Side-chain swaps in a minibinder against a Bacillus PARP-type domain-containing protein

Target sequence: MTEIYNRKSLKTRKEQTCLGCLEIIPSGSDAVNNTGKSEYEFYDYYLHMECHEFLKQHSEYLEEGVWDGCVNDIKLEMEKEKNLYIL

Starting binder sequence: HSKLAKRVRRLSRHIRARAYKINASDKRRVHRLARKFIKRASKETARRIRSLLDQLAASKSNMENFMIMMEIIMIMMRLAQ

Backbone model:
């Protein structure tokens, strides 16, 4: 299945919801917009600039693609892995 | 094998936390990981995984989605050992 992908940095014209952390990106804010097609959906989502950079730095978690709340989930996984030697 | 096993375990935790609120991104992630296991599996197991993926693509019920995805995950867990 072919995925079409377009990524652009922009200033938002209205409030958006960041896919990564699920928090609001205020109107007029710098954000990254991603659009494309996967096996199950057409997608069109926004990320805070910091969430975008976080996902770039942790791309090993994204081999199957992004998902709603992925920044939050990855942070939790990282904390779980960091704490393995406490038990 | 340990990298794939870790990816399956993380996906399993995510799907269990979603339960009956499965969305298209959840199906995509299971589908993409399962395709890697199809390449490694016996012909019989690969046919089973493909059949489950077909059922998942056709499914419109959250209960059915969860049950199909968990069966696929169980197969992947066994294959990752």
């Amino acid at each position: 299945m072919t995925e079409i992908y377009n990524r652009k940095s922009l200033k938002t014209r209205k409030e958006q919801t960041c896919l990564g952390c699920l928090e609001i990106i205020p109107s007029g804010s710098d954000a990254v917009n991603n659009t494309g097609k996967s096996e199950y959906e057409f997608y069109d989502y926004y990320l805070h600039m910091e969430c975008h950079e976080f996902l770039k730095q942790h791309s090993e978690y994204l081999e199957e693609g992004v998902w709603d709340g992925c920044v939050n989930d990855i942070k939790l996984e990282m904390e779980k892995e960091k704490n393995l030697y406490i038990l | 094998h340990s990298k794939l096993a870790k990816r399956v375990r993380r996906l399993s935790r995510h799907i269990r936390a979603r339960a009956y609120k499965i969305n298209a991104s959840d199906k995509r992630r299971v589908h993409r990981l399962a395709r890697k296991f199809i390449k490694r599996a016996s012909k019989e197991t690969a046919r089973r995984i493909r059949s489950l993926l077909d059922q998942l693509a056709a499914s419109k019920s959250n209960m059915e989605n969860f049950m199909i995805m968990m069966e696929i995950i169980m197969i992947m867990m066994r294959l990752a050992q």

The target is a PARP-type domain-containing protein from Bacillus, possibly a single domain of it, and the binder is an 81-residue helical minibinder. The site consists mostly of loops, where acidic target residues such as E3, E41, E63, E64 and D68 accompany the aromatic Y40 and W67. The starting binder meets it mainly through its arginine-rich first and second helices.

All structures and binding changes here are computed predictions, not laboratory measurements. Each trial applies one or more swaps to the running best, initially the starting binder.

Trial 1 is R28Q, in helix 2. With it in place, the binder is predicted to roughly match the running best. Arginine forms a salt bridge with target E41 and hydrogen bonds to the target backbone at E64 and V66. Glutamine bonds instead to target S38 and the backbone of E39 and Y40, which may offset those losses and the salt bridges lost elsewhere. The swap is not kept.

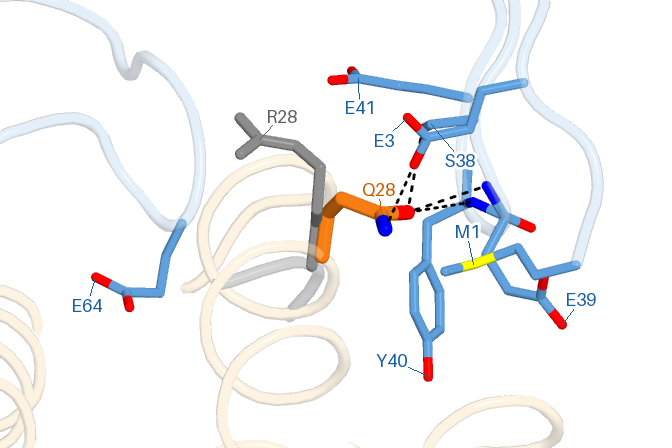
R28Q near target S38, E39, Y40 and E41, with the old side chain gray, the new one orange and target residues blue. Each close-up shows one of several predicted models, with close polar atoms joined by dashes; the text goes by what most predictions agree on, which may be fewer bonds.

Trial 2 pairs N23Y with S25D. With both in place, predicted binding is far weaker than for the running best. Binder N23, in a loop, hydrogen bonds to target D68, and binder S25, in helix 2, rests against target W67. The variant cannot be placed reliably. A bulky ring or an added negative charge could be responsible, but the effects are not separated, and both swaps are dropped.

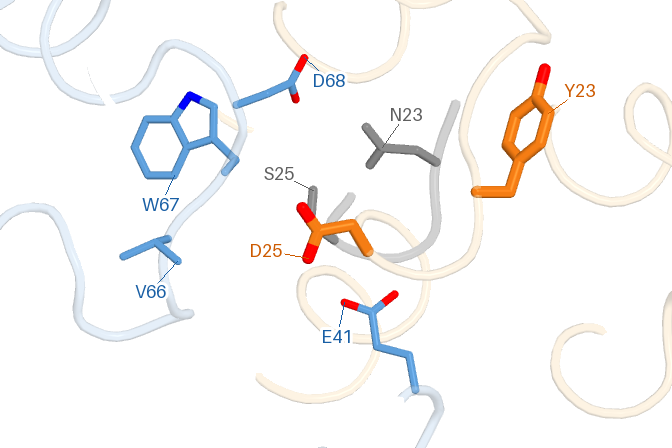
N23Y and S25D with target E41, V66, W67 and D68.

Trial 3 is A57F, in helix 3, and the computed binding call is a large gain. Alanine only grazes target Y40, whereas phenylalanine lies against target Y40 and E41, plausibly burying surface that a methyl group cannot reach. The binder also shifts: its R10 leaves target Y61, E77 and E81 for E63, its S25 bonds to target D68, and its R28 meets target Y43. This variant becomes the running best.

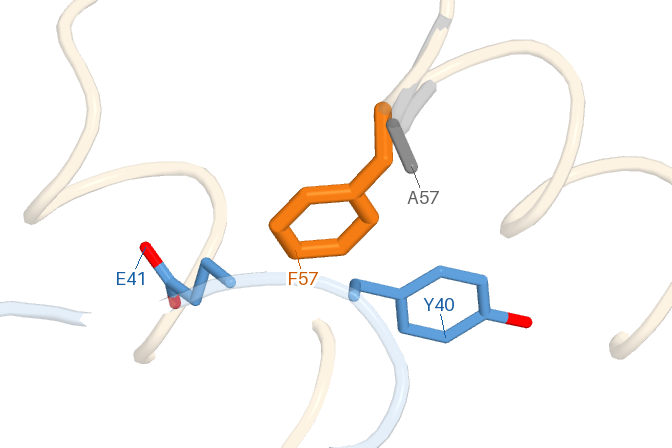
A57F with target Y40 and E41, the old binder superimposed on the new pose.

Trial 4 is R7P, in helix 1. After this swap, the predicted affinity is far lower. Arginine forms salt bridges with target E63 and E64 and bonds to the E63 backbone; proline merely touches E63. Binder H14 and S25 also lose contact with target W67. Proline removes the charge and probably disturbs the helix, so R7 stays.

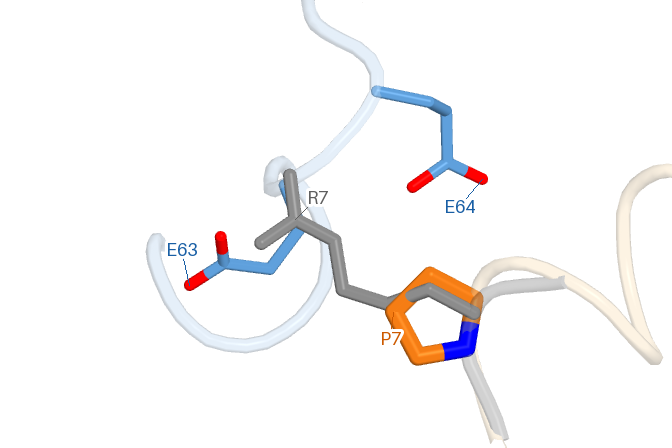
R7P with target E63 and E64, the old binder superimposed on the new pose.

Trial 5 sets H31R against the running best, and modelled binding is far weaker. The histidine, in helix 2, lies against target Y40, while the arginine variant has no dependable placement to inspect. A compact ring may suit this tyrosine better than a long, charged chain does. H31 is retained.

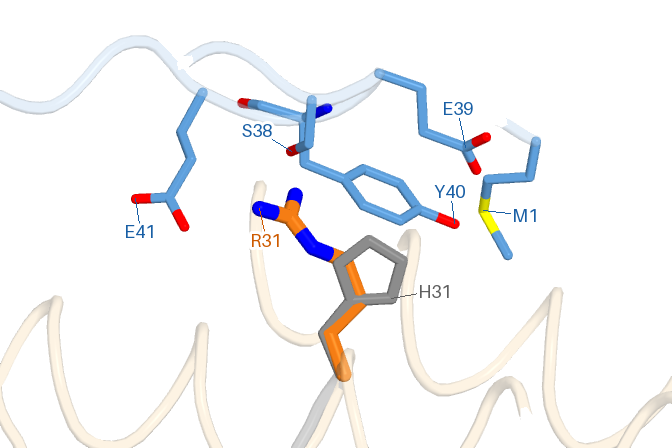
H31R near target E39, Y40 and E41, the variant superimposed on the earlier design's pose.

Trial 6 is I38M, in helix 2. With it in place, the binder is expected to perform much like the running best. Isoleucine scarcely reaches target M1, and methionine makes no consistent contact, suggesting a peripheral position. Binder R50 gains interactions with target E39 and Y40 without evident benefit. The swap is left out.

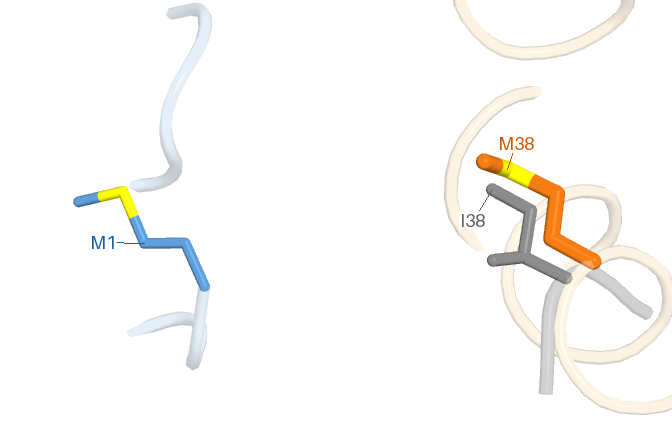
I38M with target M1.

Trial 7 combines R29M and R35K, both in helix 2. With them in place, predicted binding is stronger than for the running best. Methionine keeps arginine's packing against target E64 and W67, though not G65. Lysine preserves the salt bridge to target E3 but loses contact with target M1, and binder R10 gains a bond to the backbone of target E60. An uncharged, flexible chain may suit the tryptophan, but neither swap can be credited alone. Both are carried forward.

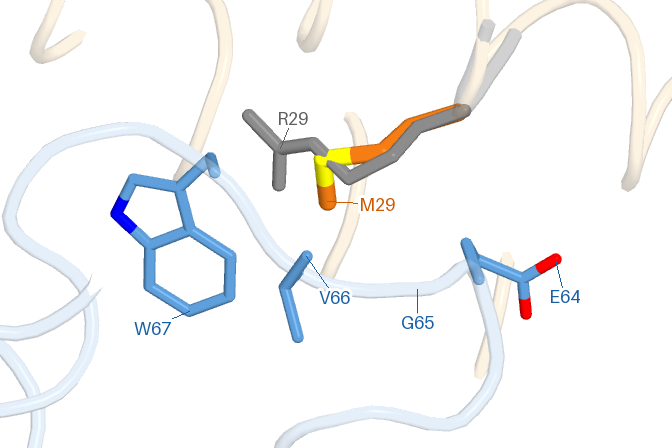
R29M with target E64, G65, V66 and W67.

Trial 8 combines H14R and R28W, and the computed binding call is a large loss. Binder H14, in helix 1, touches target W67, while binder R28 pairs with target E41 and lies against target Y43. No reliable arrangement emerges for the variant. Tryptophan cannot supply the salt bridge and may be too bulky, although H14R could also contribute. Neither is kept.

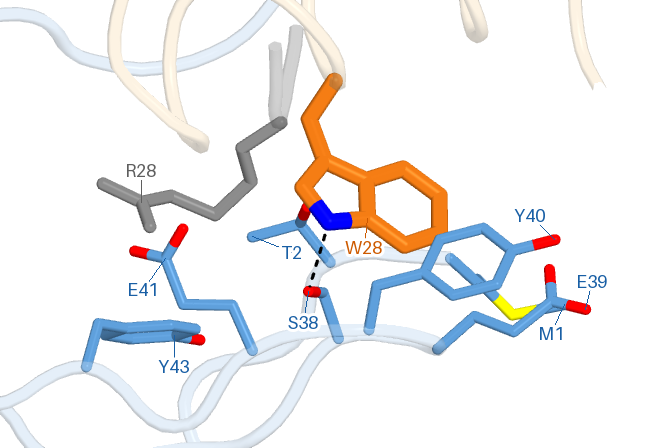
R28W near target S38, Y40, E41 and Y43.

Trial 9 is M29I. After this swap, the modelled affinity is lower. Isoleucine touches target E64 and W67, as methionine does, and adds G65, so the contacts do not explain the decline. Its branched, less adaptable shape may fit the helix or the tryptophan less well. M29 stays.

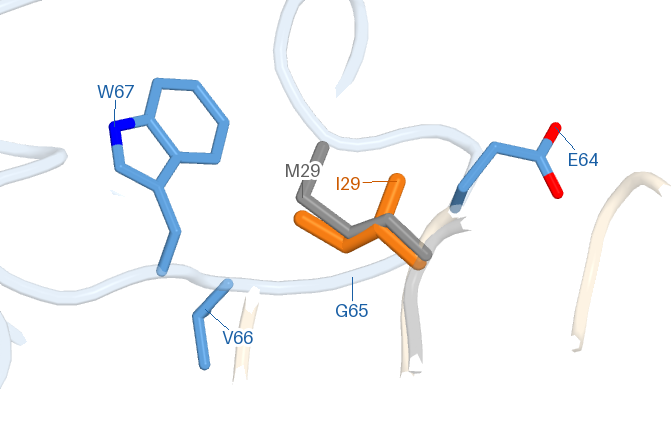
M29I with target E64, G65, V66 and W67.

Trial 10 compares N23S with the running best, and predicted binding is stronger. Serine, like asparagine, hydrogen bonds to target D68, while binder S25 loses its own bond to that residue. The contacts offer no clear reason for the gain, though a shorter donor may sit more comfortably in this loop. N23S joins the running best.

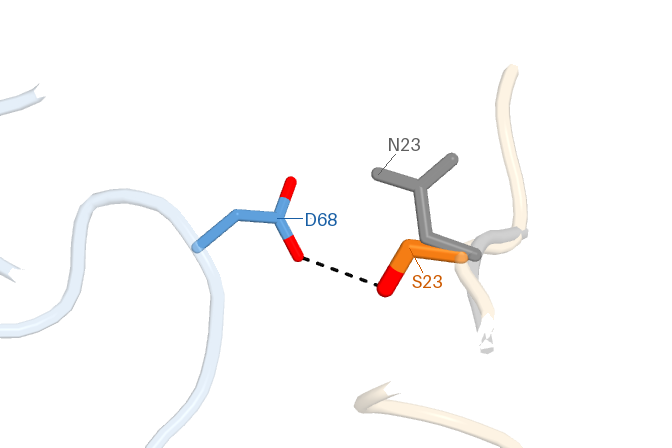
N23S with target D68.

Trial 11 is R32Y, in helix 2. With it in place, the binder is predicted to fall far short of the running best. Arginine forms a salt bridge with target E3 and hydrogen bonds to target Y43 and the E64 backbone. Tyrosine finds no lasting partner, and the binder shifts, suggesting that arginine's charge and multiple donors help anchor it. R32 is retained.

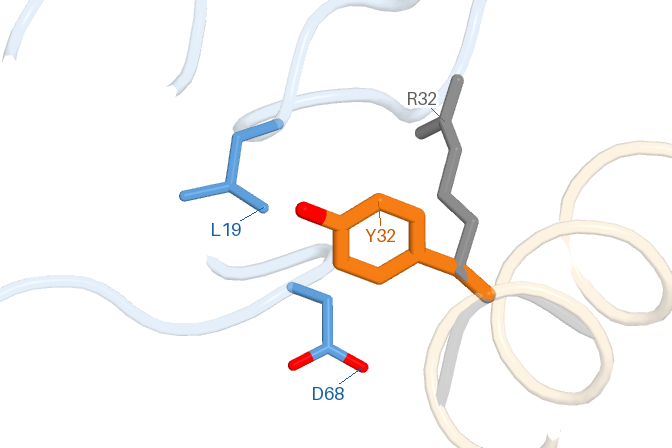
R32Y with target L19 and D68, the old binder superimposed on the new pose.

Trial 12 is L53Q, in helix 3. With it in place, computed binding is about the same as for the running best. Both side chains rest against target Y40, and binder R28 adds packing against target E41. This position seems to tolerate a polar residue of similar size. The swap is not adopted.

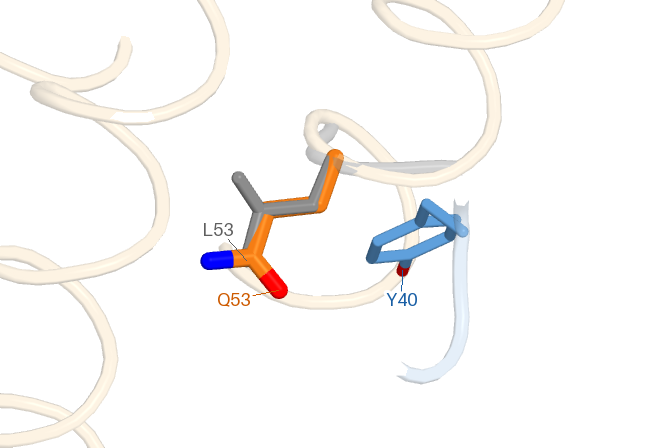
L53Q with target Y40.

Trial 13 is H31F, and the predicted binding call is a loss. Phenylalanine keeps histidine's contact with target Y40 and adds E39, but neighbouring binder R32 loses its salt bridge to target E3 and its hydrogen bond to target Y43. The larger ring may cost more in that network than it gains in packing. H31 stays.

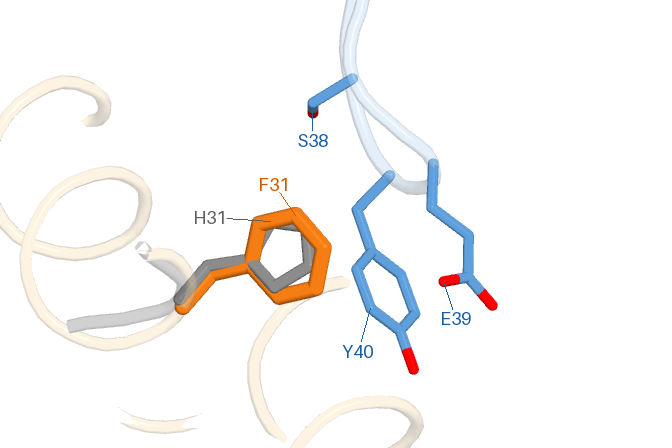
H31F with target S38, E39 and Y40.

Trial 14 is R32F. After this swap, the expected affinity is far lower. The binder shifts and phenylalanine settles against target W67, giving up arginine's links to target E3, Y43 and E64. As with tyrosine, an aromatic ring seems unable to replace those polar interactions. The swap is discarded.

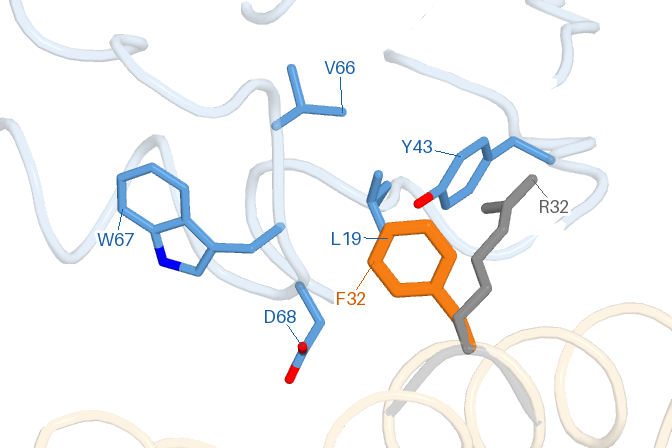
R32F near target Y43, V66 and W67, the old binder superimposed on the new pose.

Trial 15 sets R18H and R28M together against the running best, and modelled binding is far weaker. Binder R18, in helix 1, holds target D68 by a salt bridge and a backbone hydrogen bond, whereas histidine only brushes target W67 and D73. Methionine touches target S38 and E41 but cannot replace the E41 salt bridge. Binder S23 and R32 also lose hydrogen bonds, and new contacts elsewhere apparently fail to compensate. The lost charge pairs are a likely cause, though each swap's share is unknown. Both are dropped.

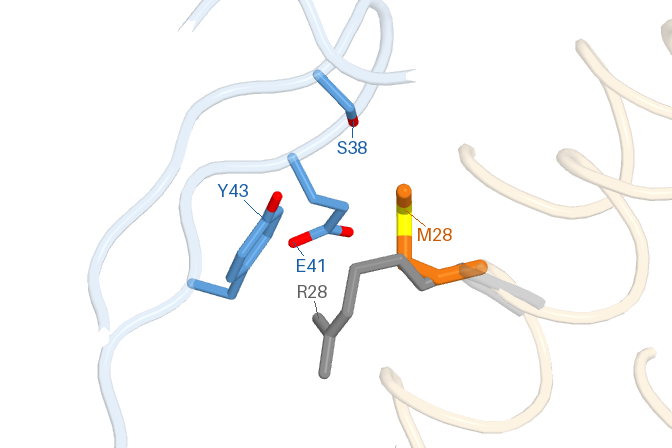
R28M with target S38, E41 and Y43.

Trial 16 is A24S, in helix 2. With it in place, the binder is predicted to be about level with the running best. Alanine makes only marginal contact with target E41, and serine has no steady partner, so the hydroxyl appears to add little. A24 stays.

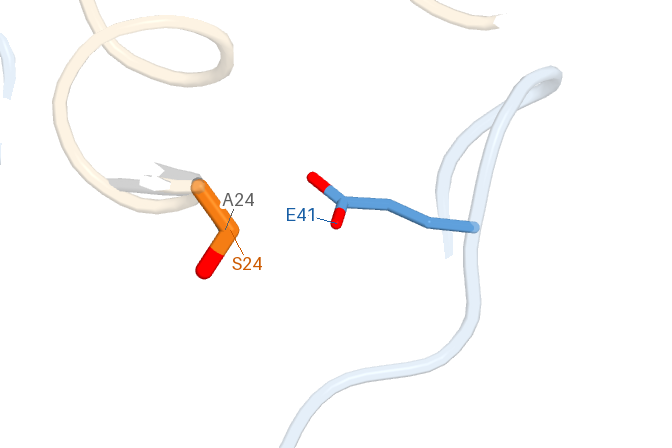
A24S with target E41.

Trial 17 pairs A24V with R32Y. With both in place, computed binding is far weaker than for the running best. The swaps replace an alanine that hardly reaches the target and the arginine linking target E3, Y43 and E64, and the variant's placement is uncertain. R32Y alone produces a large predicted loss, so little can be inferred about valine. Neither is kept.

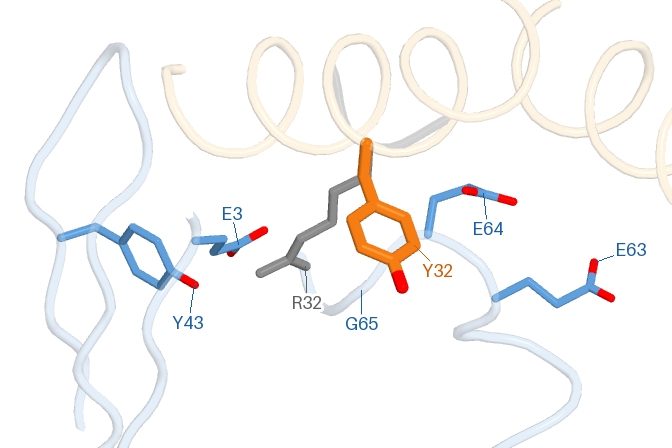
R32Y near target E3, Y43 and E64, the variant superimposed on the earlier design's pose.

Trial 18 is S25Q, and the predicted binding call is essentially no change. Glutamine maintains serine's contact with target W67 and also reaches target L19. The added contact may be offset by the cost of ordering a longer side chain. S25 is retained.

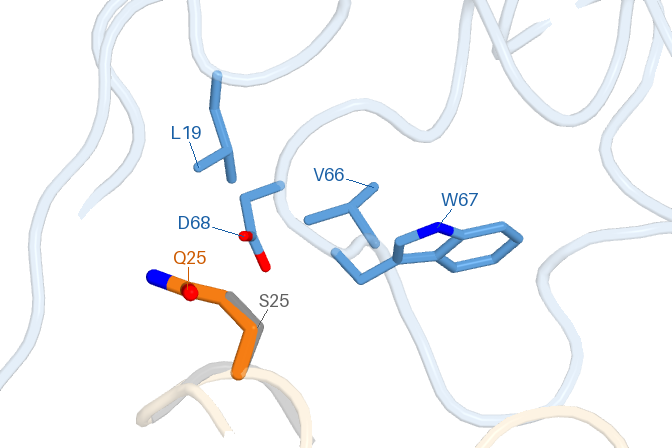
S25Q with target L19, V66, W67 and D68.

The best design of the series carries N23S, R29M, R35K and A57F. It is predicted to bind far better than the start, with a confidently modelled interface.

Its sequence is: HSKLAKRVRRLSRHIRARAYKISASDKRMVHRLAKKFIKRASKETARRIRSLLDQLFASKSNMENFMIMMEIIMIMMRLAQ

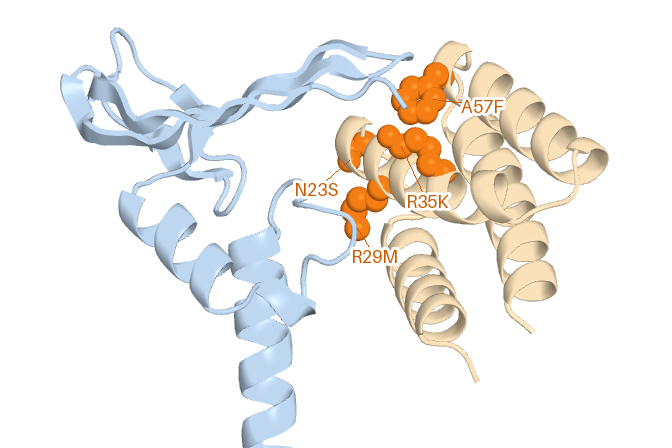
The whole final complex, with the target pale blue, the binder pale orange and side chains that differ from the start as orange spheres.

The predictions favor a binder that meets this acidic site with well-placed arginines: R7 at target E64, R18 at target D68, R28 at target E41, and R32 between target E3, Y43 and E64. Single swaps support R7 and R32 most directly. The evidence for R18 and R28 comes from paired swaps, and glutamine is tolerated at position 28 in the starting binder.

Around target Y40, the predictions favor phenylalanine at binder position 57 and histidine at 31, accompanied by binder L53 and a hydrogen bond from binder D54. Target W67 is met by binder H14, S25 and M29, with methionine preferred to isoleucine, although its advantage over arginine is seen only together with R35K. A small hydrogen-bond donor, serine, suits binder position 23 beside target D68.

The swaps A24S, S25Q, I38M and L53Q make little predicted difference. The predictions disfavor proline at binder position 7, aromatic rings at 32, and arginine or phenylalanine at 31, as well as the pairs N23Y with S25D, H14R with R28W, and R18H with R28M. Overall, they favor added packing against the target's aromatic residues where it leaves the binder's key salt bridges intact.